Designing a minibinder for a Rhizobiaceae PARP-type domain-containing protein

The target is a PARP-type domain-containing protein from Rhizobiaceae, possibly just one domain of it. Its binding site combines aromatic side chains on strands with acidic loops and a helical stretch.

Target sequence: MSYDDFHSGRTIKATRKPHTCEQCGRKIEAEMPAYYAAGKYDGHFYTQHEHVECRAAGMAYAETTDLWGEEFTWFQHADHDMRADFGPWLLEHHPIVAERLNIEPD

Starting minibinder, 73 residues long: QKREASIFEFLYLRARIRRVLRLVERNGAGERFRRRAENLRRRIQSLRDADDIRRELDALSDELMRAIEAASQ

The binder's first helix lies across the site. Its early residues meet target Glu22, Tyr41, His44, Tyr46, Trp74 and His77, while arginines further along face the target's acids. All structures and outcomes here are computed predictions, and none has been checked in the laboratory. Each edit changes a binder residue in the current lead, meaning the best design so far.

Q: Binder Phe8 rests against target Glu22, Tyr46, Gln48 and Trp74, while binder Ser61, in the third helix, grazes target Asp79. What does p.Phe8Pro + p.Ser61Arg do?

A: The design is predicted to bind better and becomes the current lead. Pro8 still touches Glu22 and Trp74, and Arg61 forms salt bridges with target Asp79 and Asp81. Binder Arg14 trades its bridges to target Asp42 and Glu70 for a hydrogen bond to Tyr41. Proline often suits the start of a helix and arginine complements acids, so either edit may be responsible.

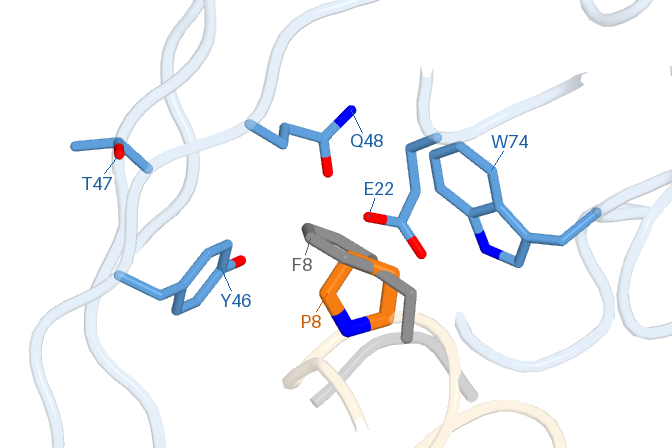
The p.Phe8Pro edit, with the old side chain gray, the new one orange and target residues, including Glu22, Tyr46 and Trp74, blue. Only one of the repeated predictions is pictured each time, with dashes for its possible hydrogen bonds; only those that persist from model to model count as bonds in the text.

Q: Binder Ser6, just before the first helix, hydrogen-bonds to target Glu22, as binder Arg14 does to target Tyr41. How does p.Ser6His + p.Arg14His fare?

A: It is a far poorer predicted binder, with no reliable placement on the target. Histidine may be too bulky at one position or too short at the other.

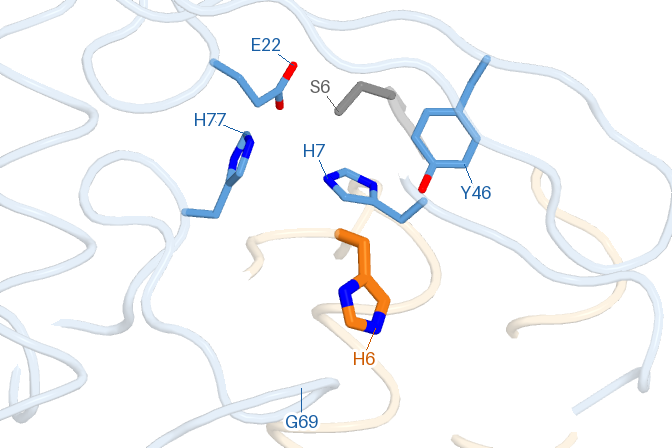
The p.Ser6His edit laid onto the earlier design's pose, near target Glu22, Tyr46 and His77.

Q: Binder Glu9, in the first helix, lies against target His77. What follows from p.Glu9Ser?

A: The modelled interaction gets weaker. Ser9 hydrogen-bonds to target Glu22 and, through its backbone, Gln48, but the binder shifts, and its Ser6, Ile7 and Pro8 lose contacts. The new bonds apparently do not repay that displacement.

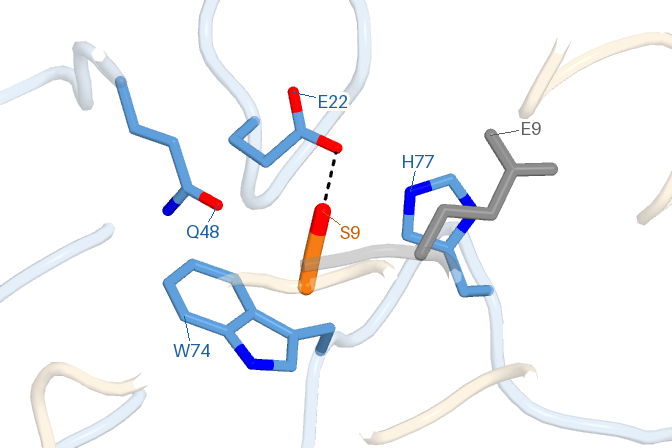
The p.Glu9Ser edit with target Glu22, Gln48, Trp74 and His77.

Q: What about p.Glu9Gln, which swaps the acid beside target His77 for an amide?

A: This design is predicted to bind much worse, and its position is uncertain. Glutamine has nearly the shape of glutamate, which suggests that the negative charge matters.

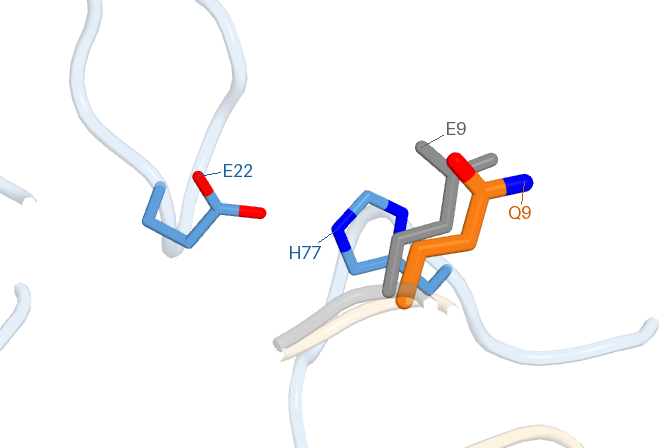
The p.Glu9Gln edit beside target Glu22 and His77.

Q: And p.Glu9Tyr, which offers target His77 an aromatic neighbour instead?

A: Predicted binding is far worse, and no dependable arrangement emerges. Losing the charge while adding bulk may be the cause.

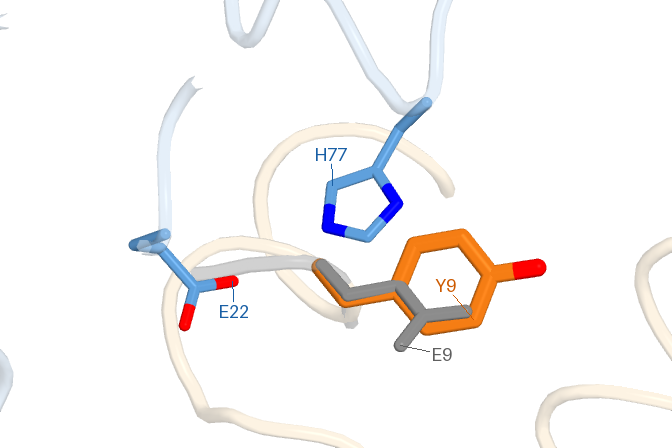
The p.Glu9Tyr edit beside target Glu22 and His77.

Q: Binder Tyr12, in the first helix, touches target Phe72, Thr73, Trp74, His77, Ala78 and Met82, while binder loop residue Ser46 has no lasting partner. What comes of p.Tyr12Ser + p.Ser46Asp?

A: This is a better predicted binder, and both edits are carried forward. Ser12 hydrogen-bonds to the backbone of His77. Binder Ile7, Leu11 and Arg19 gain contacts with target Tyr41, Glu70 and Asp85, respectively. A small polar residue may let the helix settle more snugly, although a contribution from Asp46 cannot be excluded.

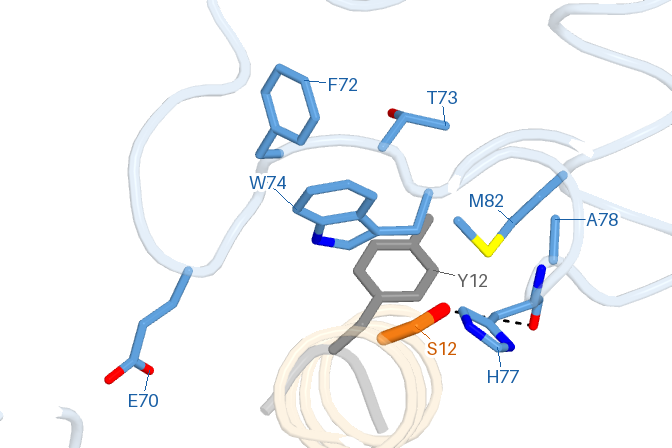
The p.Tyr12Ser edit among target residues including Phe72, Trp74, His77 and Met82.

Q: Binder Arg18, further along the first helix, pairs with target Glu70 and Glu71 and hydrogen-bonds to the Glu70 backbone. What does p.Arg18Leu do?

A: The design is predicted to bind worse. Leu18 touches Glu71, but its hydrocarbon side chain offers this acidic loop neither charge nor hydrogen bonds, which probably explains the loss.

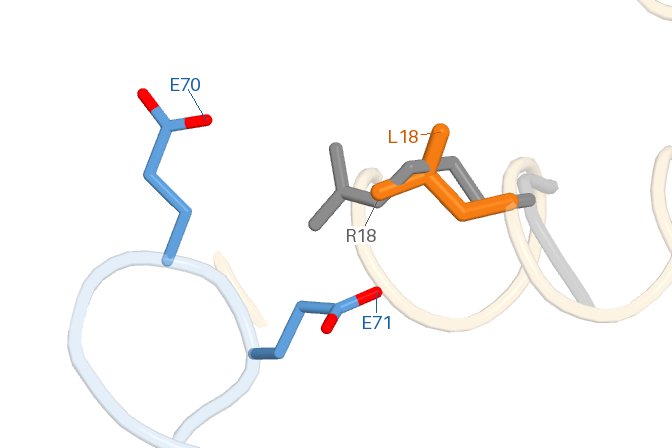
The p.Arg18Leu edit with target Glu70 and Glu71.

Q: Binder Gly30 sits in a loop without sustained target contact. What happens with p.Gly30Pro?

A: Predicted binding is essentially unchanged, and the current lead stays. Pro30 also has no partner, and a lost contact between binder Leu47 and target His44 seems to matter little.

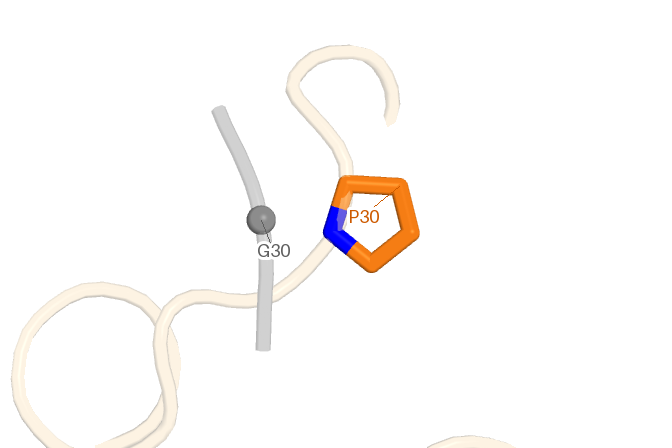
The p.Gly30Pro edit, with no target residue close enough to draw.

Q: Binder Glu9 still leans on target His77. How does p.Glu9His fare?

A: The modelled interaction gets much weaker. His9 touches target Trp74 and His77, but the binder sits differently, again suggesting that the acid helps position the helix.

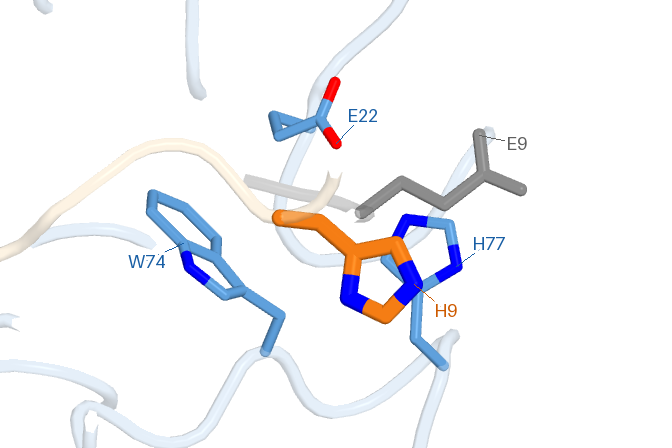
The p.Glu9His edit with target Glu22, Trp74 and His77.

Q: Binder Ile7 nestles against target Tyr41 and Tyr46, and binder Glu9 against target His77. What about shortening both with p.Ile7Val + p.Glu9Asp?

A: The result is a far poorer predicted binder that cannot be placed with confidence. Both edits preserve chemical character, so reach may matter at one or both positions.

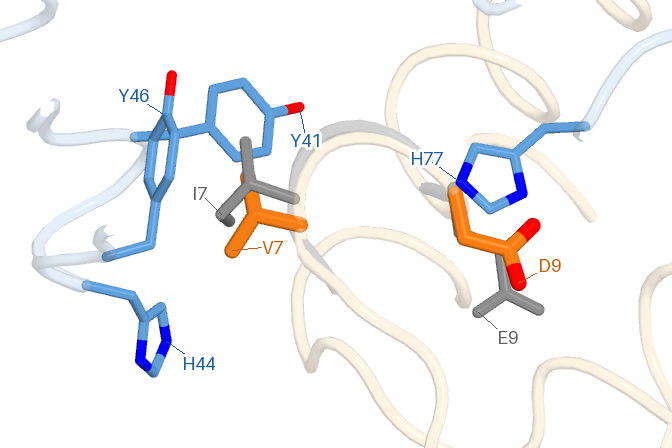
The p.Ile7Val + p.Glu9Asp edits with target Tyr41, His44, Tyr46 and His77.

Q: In the binder's first helix, Leu11 touches target Tyr41 and Glu70, while Arg19 lies on target Met82 and pairs with Asp85. What does p.Leu11Asn + p.Arg19Phe do?

A: It is predicted to bind much worse, with no trustworthy binding geometry. The cause could be lost hydrophobic packing at 11, lost charge at 19, or both.

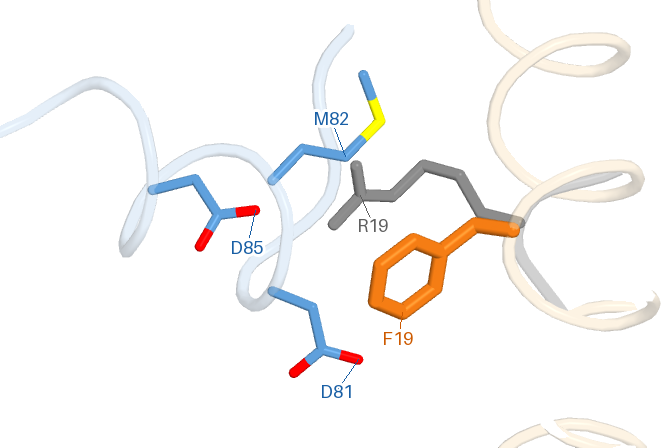
The p.Arg19Phe edit near target Asp81, Met82 and Asp85.

Q: What if p.Leu11Met replaces that same leucine beside target Tyr41 and Glu70?

A: The modelled interaction gets stronger, making this the current lead. Met11 keeps the Tyr41 contact and leaves Glu70, while binder Arg14 regains its salt bridge to target Asp42. A flexible, unbranched hydrophobic chain may fit the ring more comfortably and give Arg14 room.

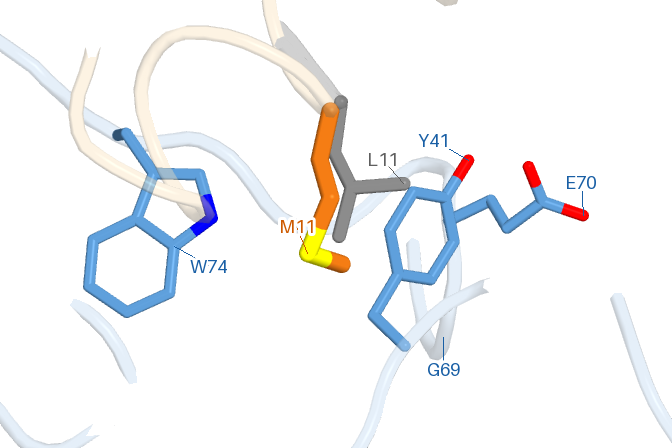
The p.Leu11Met edit with target Tyr41, Gly69, Glu70 and Trp74.

Q: Binder Ser6 retains its hydrogen bond to target Glu22. What follows from p.Ser6Tyr?

A: Predicted binding becomes far worse. Tyr6 finds no stable partner, probably because its ring carries the hydroxyl too far out to replace serine's bond.

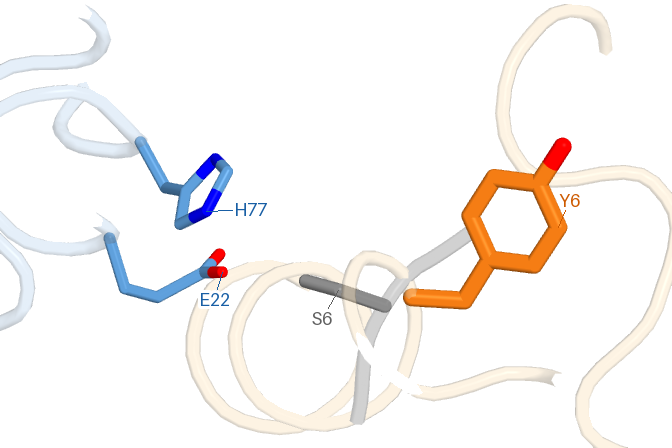
The p.Ser6Tyr edit near target Glu22 and His77.

Q: With binder Glu9 on target His77 and binder Arg18 bridging target Glu70 and Glu71, how does p.Glu9Gln + p.Arg18Tyr fare?

A: It is a much poorer predicted binder. Gln9 stays against His77, but Tyr18 only brushes Glu70, and binder Arg19 loses its bridge to target Asp85. Both edits plausibly contribute, since removing either charge alone is unfavorable in earlier designs.

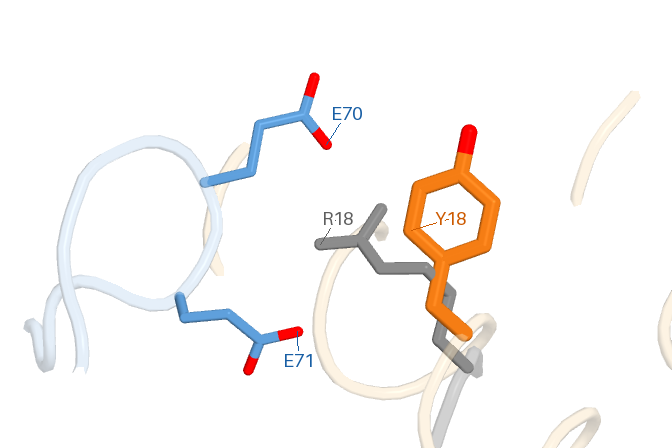
The p.Arg18Tyr edit with target Glu70 and Glu71.

Q: Neither binder Gly30 nor its second-helix neighbour Glu31 holds on to the target. What does p.Gly30Pro + p.Glu31Asp do?

A: The modelled interaction stays about the same, and neither edit is kept. The new residues also lack regular target contacts, which probably explains the tolerance.

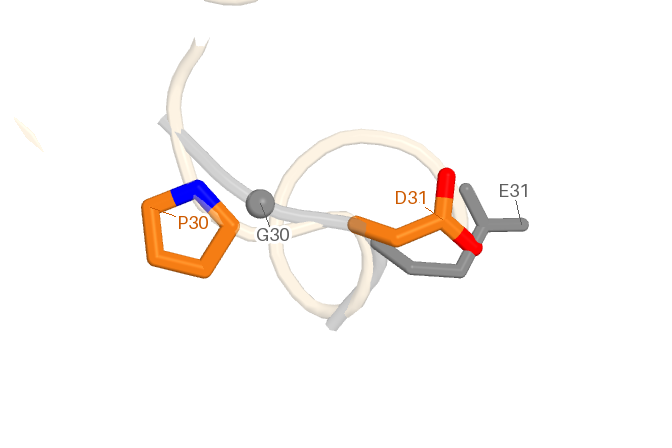
The p.Gly30Pro + p.Glu31Asp edits, with no target residue close enough to draw.

Q: Binder Ile7 now touches target Tyr41, His44 and Tyr46, and binder Arg19 engages target Met82 and Asp85. What comes of p.Ile7Met + p.Arg19Val?

A: The design is predicted to bind far worse, and where it sits is unclear. Valine cannot form the salt bridge to Asp85, and methionine may fit the aromatic patch less well, but the effects cannot be separated.

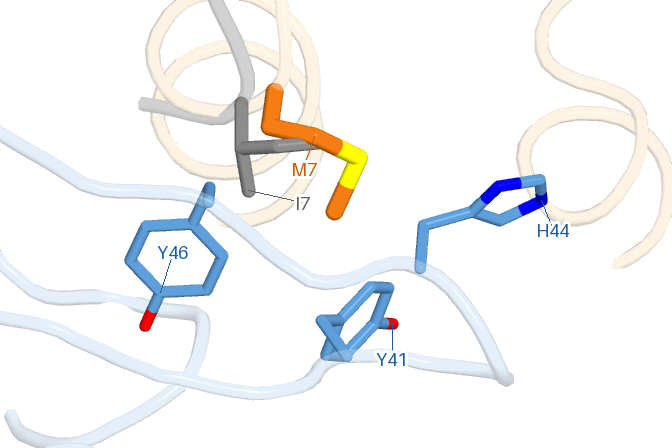
The p.Ile7Met edit with target Tyr41, His44 and Tyr46.

Q: Binder Ile7 occupies that aromatic patch, and binder Pro8 meets target Glu22 and Trp74. What about p.Ile7Leu + p.Pro8Glu?

A: The modelled interaction gets much weaker. Leu7 keeps the same partners, while Glu8 touches target Gln48 and Trp74 and brings its negative charge close to Glu22. Binder Ser12 and Arg18 lose their hydrogen bonds to the target backbone. Repulsion is a likely cause, though leucine's shape could also matter.

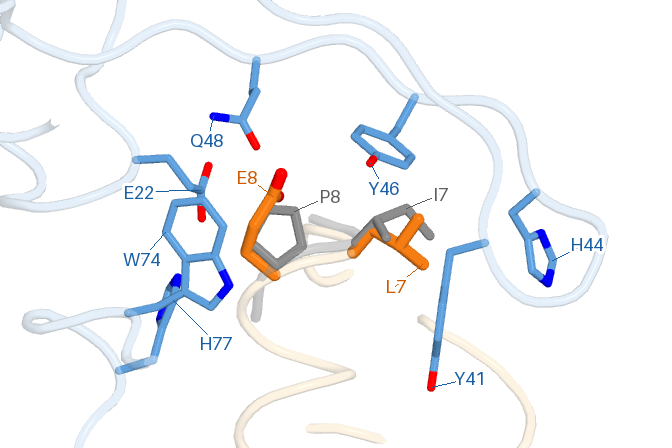
The p.Ile7Leu + p.Pro8Glu edits among target residues including Glu22, Tyr41, Tyr46 and Trp74.

Q: Binder Phe10, in the first helix, only skims target Tyr41, and binder loop residue Ile44 has no consistent partner. What does p.Phe10Ile + p.Ile44Leu do?

A: It is predicted to bind about as well, so the current lead stands. Ile10 and Leu44 remain peripheral, and a new contact between binder Met11 and target Tyr46 brings no evident benefit.

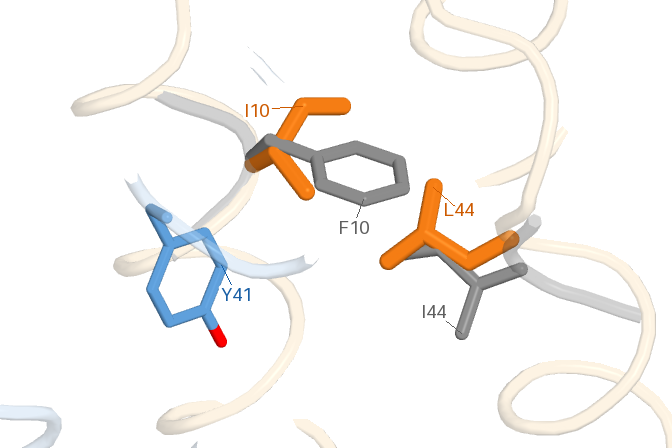
The p.Phe10Ile + p.Ile44Leu edits with target Tyr41.

Q: Binder Phe10 grazes target Tyr41, and binder Ser12 bonds to the backbone of target His77. How does p.Phe10Ile + p.Ser12Lys fare?

A: This is a far poorer predicted binder. Lys12 touches target His77 and Met82 but bonds to the Phe72 backbone instead. Binder Arg18 loses its hydrogen bond to target Glu70, and binder Arg19 its bridge to target Asp85. Since the previous design tolerates Ile10, the long, charged lysine is the likelier cause.

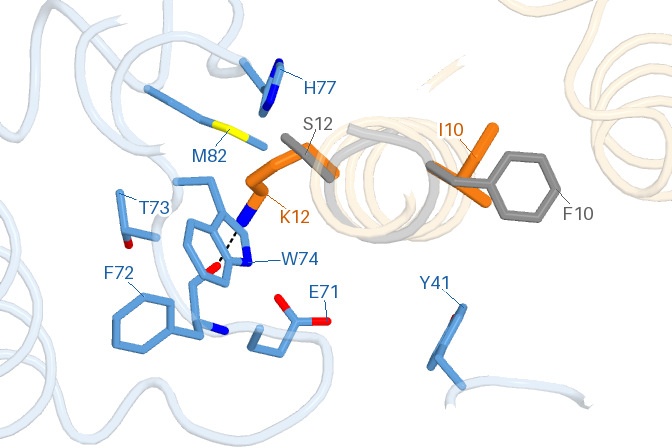
The p.Phe10Ile + p.Ser12Lys edits among target residues including Tyr41, Phe72, His77 and Met82.

The best design overall carries p.Phe8Pro + p.Leu11Met + p.Tyr12Ser + p.Ser46Asp + p.Ser61Arg. It is predicted to bind far better than the starting design, and its interface is modelled with confidence.

Final sequence: QKREASIPEFMSLRARIRRVLRLVERNGAGERFRRRAENLRRRIQDLRDADDIRRELDALRDELMRAIEAASQ

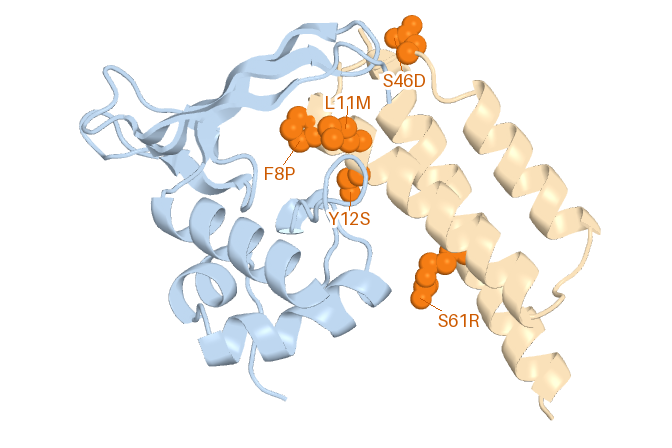
The final complex, with the target pale blue, the binder pale orange and side chains that differ from the start as orange spheres.

The predictions favor a binder helix with hydrophobic Ile7 against target Tyr41, His44 and Tyr46, flexible Met11 on Tyr41, and compact Pro8 beside target Glu22 and Trp74. Small hydrogen-bonding residues suit binder positions 6 and 12, where serines reach target Glu22 and the His77 backbone. At position 9, glutamate is preferred to every alternative tried.

They also favor arginines facing the target's acids: binder Arg14 with Asp42, Arg16 with Asp79, Arg18 with Glu70 and Glu71, Arg19 with Asp85, and Arg61 with Asp81. Binder positions 10, 30, 31 and 44 tolerate the edits tried. The predictions argue against bulk at 6 and against removing the charge at 9 or 18. Less directly, through paired edits, they also discourage an acid at 8, a polar residue at 11, a large side chain at 12 and a hydrophobic one at 19.